The target is a dinitrogenase iron-molybdenum cofactor biosynthesis domain-containing protein from Clostridia: MKIAVATCGKEATSPVAATLAEAAYLFIADMEKFEVLSIYEAEEQTRDMAFARRTVDEDCEAIICGPIEKDAFDILSRACVTRYDGSGKSAGEALKLLDLYALPLIRDNIGGSGCVGEHSGGECHEHGE

The starting binder is a nanobody: QVQLQESGGGLVQAGGSLRLSCAASGSTKLFFLMGWYRQAPGKEREQVAGITLLGRTNYADSVKGRFTISRDNDTVYLQMNSLKPEDTAVYYCAATSSLTSWREVDYEYWGQGTQVTVSS

Predicted structure:
């Protein structure tokens, strides 16, 4: 089982990035051996979408990150990548909590539960699962 | 600032047991990988056992079934049973907070070593 972790640094003490768009690194971890397989650095352009695609391309079952903008969220959700909210935690803490089934899920993209803040009366989002 | 200190080494008869401990001091409380290495005279340092943050373990073939690594936060232990003269070496504790694989790890912190001598 492979998991991605989006972080600000390369240490177990490094924060999980506050949002996927702010992540500096994406780590791919093997949860069976609990070790890092790959490290990807953020590029300046569309890093959240690039990390989401990398997560899918690595066949990760899940990602630990902070809140996710719509386009990156759609990439992950359409590929059935489970999204765990690790914001406010270090990478090591988030991994331990995931192993204990104690991380909350990211169920919607940033701004996704609200319609544009107006009284449109329709559904706001329907996403593939 | 992070310092590793081994203890529990000594002289023991073949077939005997020893328990090594390695305590960390400093600001780091989350080592991603910890391990035990040994170096016998005239030989290269070799990995004996490793343990990850979530308690996954790995052992050298020569010690499987006889040695057990464990950890409690930043303290790591090595229980050595059925000791043989070829286990004689200086044993080193190692740790890193870097998110990495144990196969590619370049451990950041090393202890001074503790001598284990197994007499026949």
């Amino acid at each position: 089982m492979k998991i991605a972790v989006a972080t600000c640094g390369k240490e177990a003490t490094s924060p999980v990035a506050a949002t996927l768009a702010e992540a500096a690194y994406l780590f791919i971890a093997d949860m069976e051996k609990f070790e890092v397989l790959s490290i990807y650095e953020a590029e300046e352009q569309t890093r959240d979408m690039a990390f989401a695609r990398r997560t899918v391309d690595e066949d990760c079952e899940a990602i630990i990150c902070g809140p996710i903008e719509k386009d990156a969220f759609d990439i992950l959700s359409r590929a059935c990548v489970t999204r765990y909210d690790g914001s406010g935690k270090s990478a090591g803490e988030a991994l331990k909590l995931l192993d204990l089934y104690a991380l909350p899920l990211i169920r919607d993209n940033i701004g996704g539960s609200g319609c544009v803040g107006e009284h449109s009366g329709g559904e706001c989002h329907e996403h593939g699962e | 600032q992070v310092q590793l200190q081994e203890s529990g080494g000594g002289l023991v008869q073949a077939g005997g047991s020893l328990r090594l401990s390695c305590a960390a001091s400093g600001s780091t409380k989350l080592f991603f990988l910890m391990g035990w290495y040994r170096q016998a005279p005239g030989k290269e340092r070799e990995q004996v056992a490793g343990i990850t943050l979530l308690g996954r373990t790995n052992y050298a073939d020569s010690v499987k079934g006889r040695f057990t690594i464990s950890r409690d936060n930043d303290t790591v232990y090595l229980q050595m049973n059925s000791l043989k003269p070829e286990d004689t070496a200086v044993y080193y504790c190692a740790a890193t907070s870097s998110l990495t694989s144990w196969r590619e790890v370049d451990y950041e912190y090393w202890g001074q070593g503790t001598q284990v001598t197994v007499s026949s």

The site spans a target loop (Gly9 to Thr13), a second loop leading into a strand (Met31 to Val36), and a helix (Ala91 to Asp99). The binder's CDR1 and CDR2 meet the strand and helix, while CDR3 reaches the first loop and the strand. Numbering is sequential along each chain, not by an antibody scheme. All structures and binding outcomes here are computer predictions rather than measurements.

## Mutant 1

Binder Leu30 to Tyr and Thr52 to Val replace residues touching target Gly92 and Phe34, respectively. Predicted affinity decreases sharply, and the binder has no reliable placement. Tyrosine may be too bulky against the helix, or the threonine hydroxyl may matter.

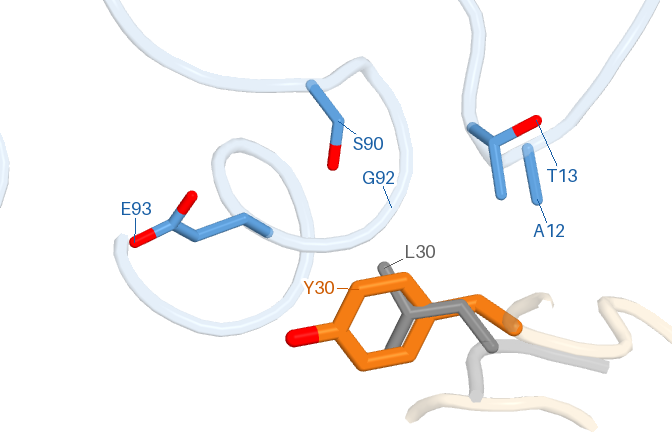
Leu30 to Tyr near target Ala12 and Gly92, with the old side chain gray, the new one orange and target residues blue. In every panel, a dashed line is a polar contact in that particular model; the discussion ignores those that don't recur across predictions.

## Mutant 2

Binder Leu53 rests on target Gly92 and Lys96, while binder Arg56 hydrogen-bonds to the target's Glu32 backbone and touches Lys33 and Phe34. With Leu53 to Phe and Arg56 to Tyr, the mutant ranks worse. Its pose is uncertain, and either crowding at the helix or loss of the arginine's bond could be responsible.

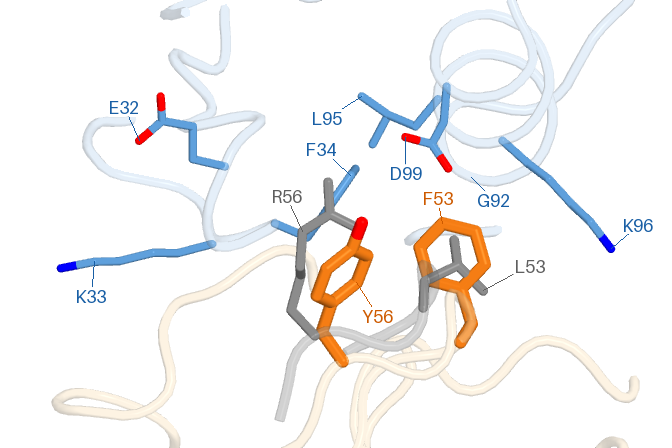
Leu53 to Phe and Arg56 to Tyr, with target Glu32, Phe34, Gly92 and Lys96.

## Mutant 3

Leu30 to Pro and Thr52 to His again alter the binder's contacts with target Gly92 and Phe34. The pair is predicted to impair binding severely and gives no dependable pose. Proline could distort CDR1 and histidine could crowd Phe34, but their effects cannot be separated.

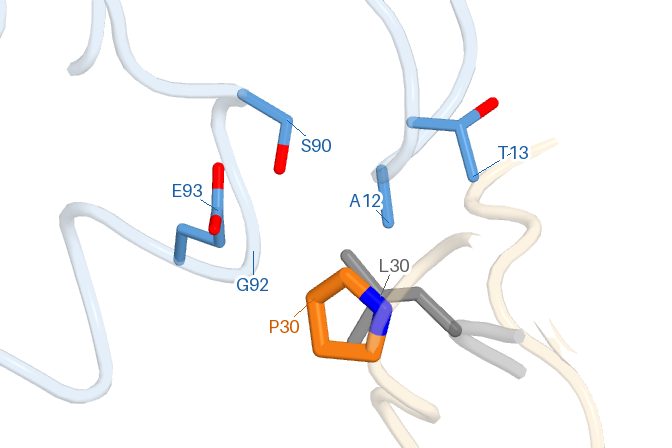
Leu30 to Pro near target Ala12, Thr13 and Gly92.

## Mutant 4

Ser97 to Asn and Leu99 to Phe both change CDR3. The serine hydrogen-bonds to target Glu11 and Ala12; the leucine bonds to the target's Lys10 backbone and lies against Lys10, Glu11, Ala12 and Phe27. Predicted affinity is much lower, with the binding geometry unresolved. Either larger side chain might push the two backbones apart.

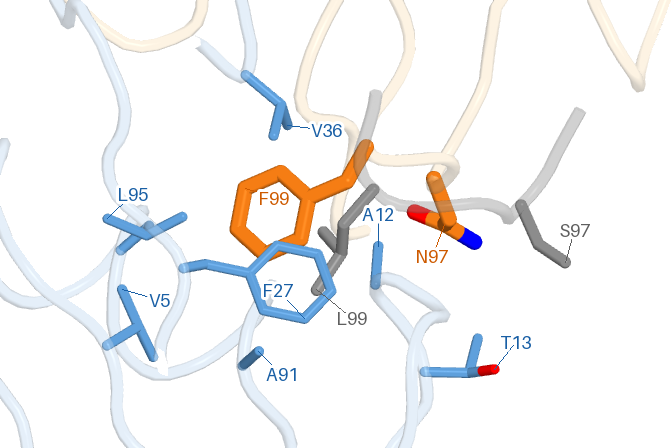
Ser97 to Asn and Leu99 to Phe, with target Ala12, Phe27 and Ala91.

## Mutant 5

Phe32 to Tyr adds a hydroxyl to the binder ring that sits against target Phe34, Glu35 and Val36. The mutant ranks far worse and cannot be positioned with confidence. This largely nonpolar spot probably offers the hydroxyl neither room nor a partner.

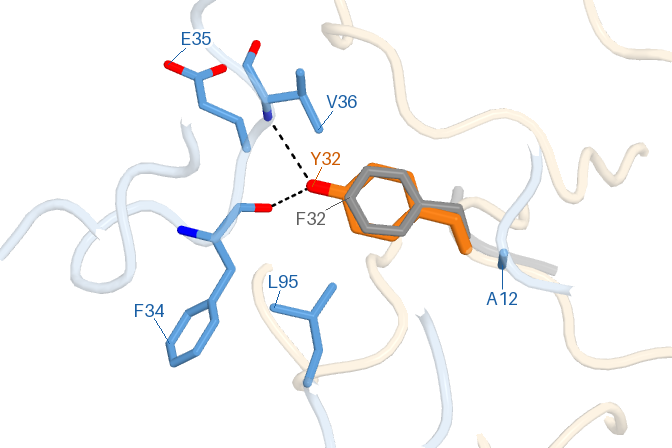
Phe32 to Tyr beside target Phe34, Glu35 and Val36.

## Mutant 6

Trp102 to Arg changes a binder residue whose backbone hydrogen-bonds to target Glu35. Predicted affinity decreases greatly. No trustworthy pose emerges, even though arginine would complement the glutamate's charge. The tryptophan may help hold CDR3 in the shape that presents its backbone.

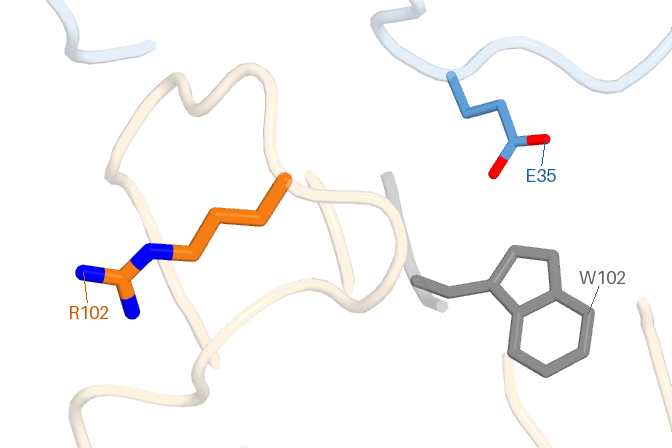
Trp102 to Arg near target Glu35, laid onto the earlier design's pose.

## Mutant 7

Leu99 to Met changes the binder side chain nestled between the target's Lys10 to Ala12 stretch and Phe27. The substitution is predicted to improve binding, and this becomes the best design so far. Methionine keeps those contacts and the backbone bond to Lys10, and also reaches target Ala91; binder Phe32 now touches target Ala12. A longer, unbranched chain probably fills the hydrophobic recess more fully.

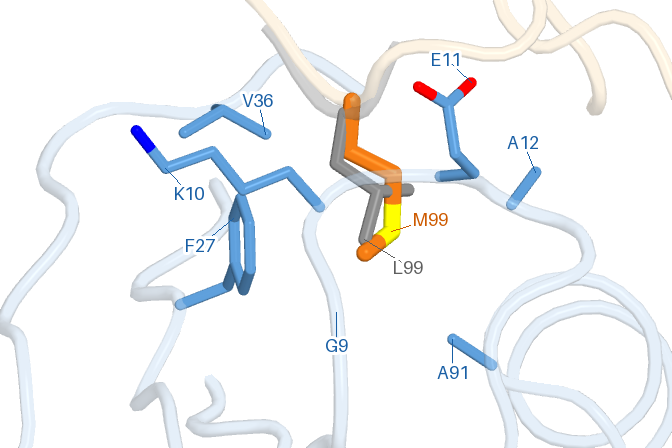
Leu99 to Met among target Lys10, Ala12, Phe27 and Ala91.

## Mutant 8

With Met99 retained, Leu54 to Asp replaces a binder side chain lying against target Phe34, Lys96 and Asp99. The mutant ranks much worse, and its placement is unreliable. Lost hydrophobic contact and repulsion from target Asp99 plausibly contribute.

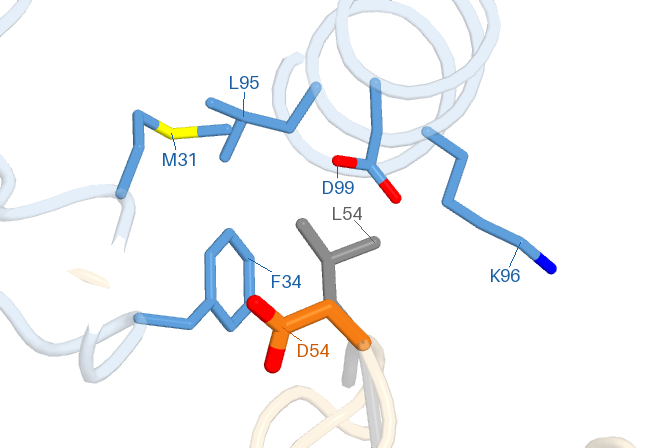
Leu54 to Asp near target Phe34, Lys96 and Asp99, laid onto the earlier design's pose.

## Mutant 9

Leu54 to Asp is now paired with Arg103 to Ala, which removes a binder side chain with no consistent target contact. Predicted affinity is higher than for the best design so far, and both substitutions carry forward.

Binder Asp54 keeps only the contact with target Phe34 and sits near the like-charged Asp99. Binder Ala103 grazes target Glu35, which the neighbouring Trp102 now rests against. Since Asp54 alone ranks much worse, Ala103 accounts for the reversal, perhaps by letting CDR3 settle against the strand. The small contact changes do not explain so large a swing.

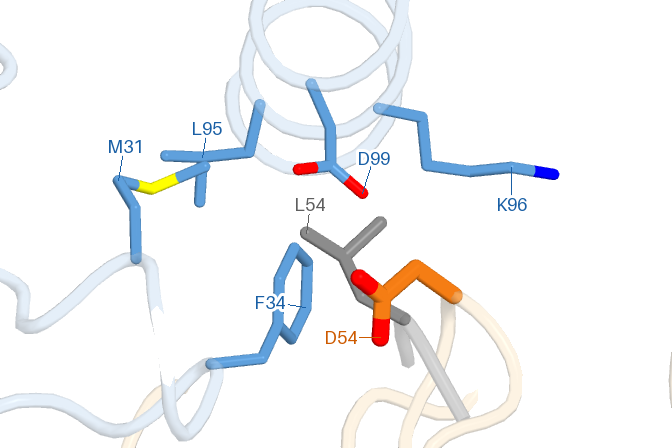
Leu54 to Asp with target Phe34, Lys96 and Asp99.

## Mutant 10

Asp54 to Ile replaces the binder carboxylate that touches target Phe34 and lies near target Asp99. Predicted affinity increases, so Ile54 joins Met99 and Ala103 in the best design so far. Isoleucine regains contact with target Lys96 and Asp99, although binder Arg56 no longer touches target Lys33. Removing the repulsion and restoring nonpolar packing probably both help.

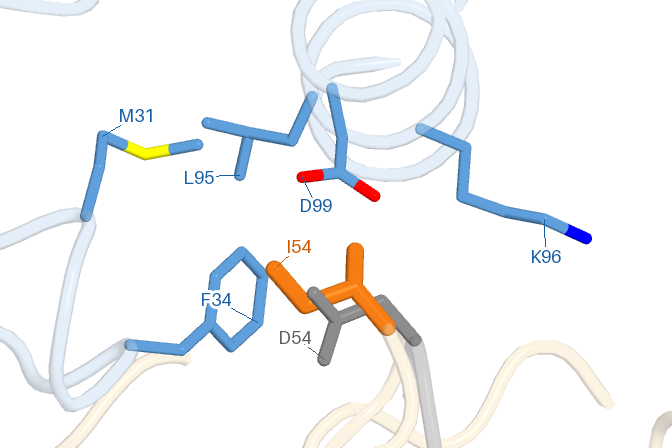
Asp54 to Ile between target Phe34, Lys96 and Asp99.

## Mutant 11

Thr100 to Tyr changes the binder residue that pairs, backbone to backbone, with target Val36. This is predicted to impair binding substantially. Tyrosine only brushes Val36, and the pairing is gone. Binder Ser101 loses its contact with target Glu35 and Trp102 its bond to it, while binder Arg56 gains contact with target Phe34. The large ring seems to lift CDR3 off the strand.

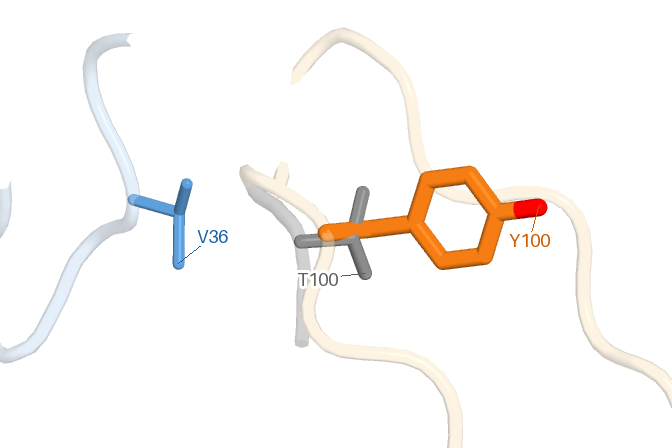
Thr100 to Tyr beside target Val36.

## Mutant 12

Met99 to Asp alters the binder side chain that reaches past the target's first loop to Phe27 and Ala91. Predicted affinity is far lower, with no convincing pose. A short, charged group would leave the recess unfilled and be costly to bury, especially near target Glu11.

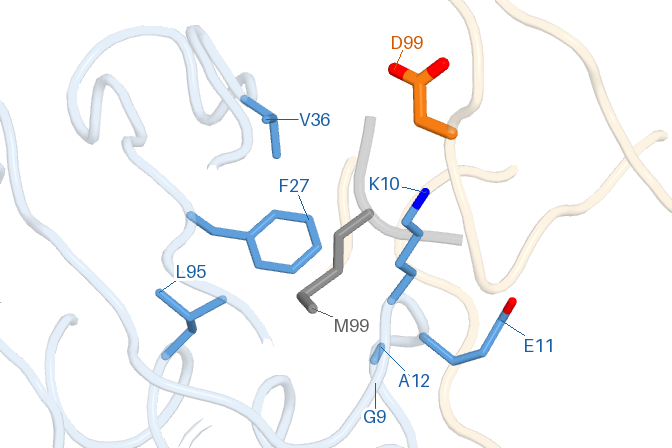
Met99 to Asp near target Lys10, Glu11 and Phe27, laid onto the earlier design's pose.

## Mutant 13

Glu108 to Gln neutralizes a binder charge close to target Glu11. Predicted affinity is essentially unchanged, and Glu108 stays. Glutamine does hydrogen-bond to Glu11, but water may screen this spot enough that neither the repulsion nor the bond counts for much.

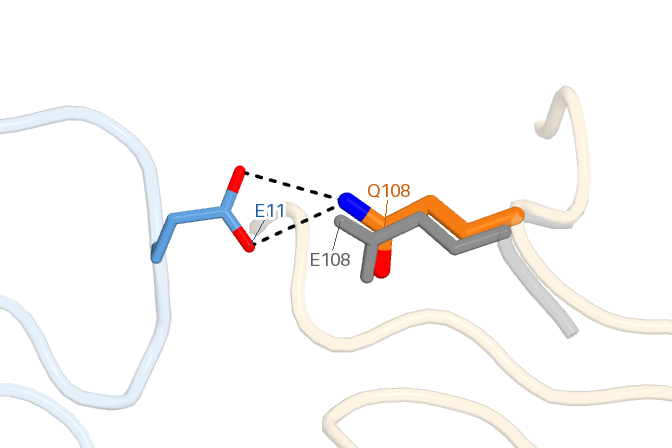
Glu108 to Gln beside target Glu11.

## Mutant 14

Ile54 to Leu restores the binder's original residue against target Phe34, Lys96 and Asp99, this time with Ala103 present. The mutant ranks worse. Leucine touches the same residues and binder Arg56 regains target Lys33, but binder Ser101 and Trp102 stop packing against target Glu35. Isoleucine's branching may seat the binder slightly differently, though the local contacts do not show why.

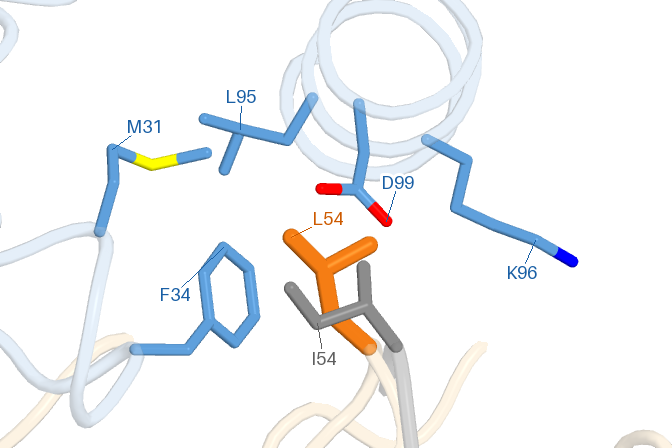
Ile54 to Leu with target Phe34, Lys96 and Asp99.

## Mutant 15

Leu53 to Lys places a charge where the binder now touches target Phe34, Gly92 and Lys96. Predicted affinity decreases steeply, and the pose becomes uncertain. The lysine probably suits this nonpolar patch poorly and may repel Lys96.

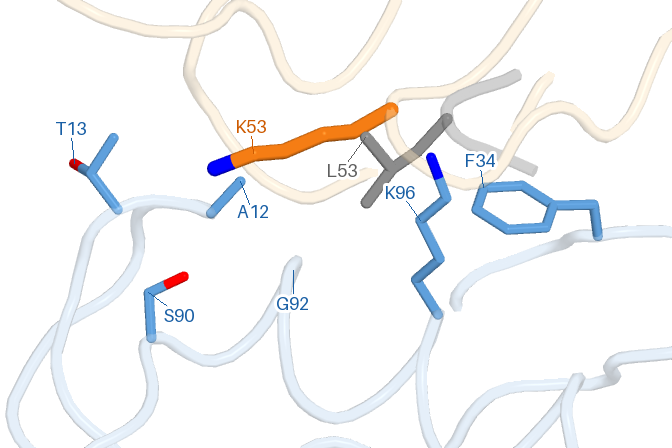
Leu53 to Lys near target Phe34, Gly92 and Lys96.

## What the target wants

The best design overall is mutant 10, carrying Leu54 to Ile, Leu99 to Met and Arg103 to Ala: QVQLQESGGGLVQAGGSLRLSCAASGSTKLFFLMGWYRQAPGKEREQVAGITLIGRTNYADSVKGRFTISRDNDTVYLQMNSLKPEDTAVYYCAATSSMTSWAEVDYEYWGQGTQVTVSS

It ranks far better than the start, and its interface is confidently modelled.

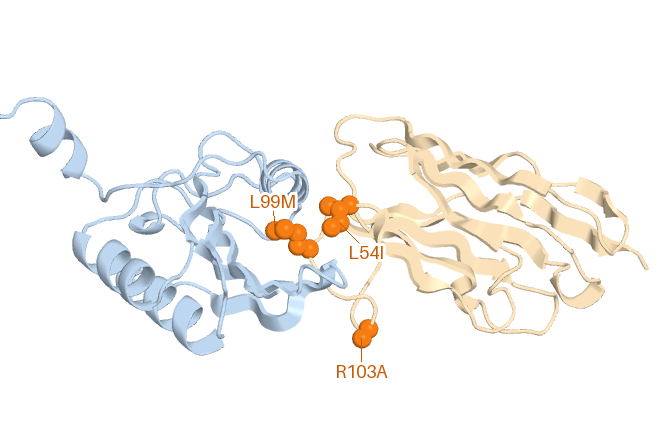
The final complex, with the target pale blue, the binder pale orange and side chains that differ from the start as orange spheres.

The predictions favor closely fitted nonpolar side chains on the binder: methionine at 99 reaching target Phe27 and Ala91, phenylalanine at 32 against target Ala12, Phe34 and Val36, and leucine at 53 with isoleucine at 54 between target Phe34 and the helix.

They also favor preserving CDR3's hydrogen bonds. Binder Ser97, Ser98 and Met99 bond to the target's Lys10 to Ala12 stretch, while Thr100 and Trp102 bond to target Val36 and Glu35. Alanine is preferred to arginine at binder 103, although that comparison was made only alongside Asp54. Binder Arg56 bonds to the target's Glu32 backbone and forms a salt bridge with target Asp99. It is worth retaining, as are binder Leu30, Thr52 and Ser97, but none of these was changed alone.

The predictions disfavor tyrosine at binder 32 or 100, lysine at 53, aspartate at 54 or 99, and arginine at 102. Neutralizing binder Glu108 brings no clear predicted gain.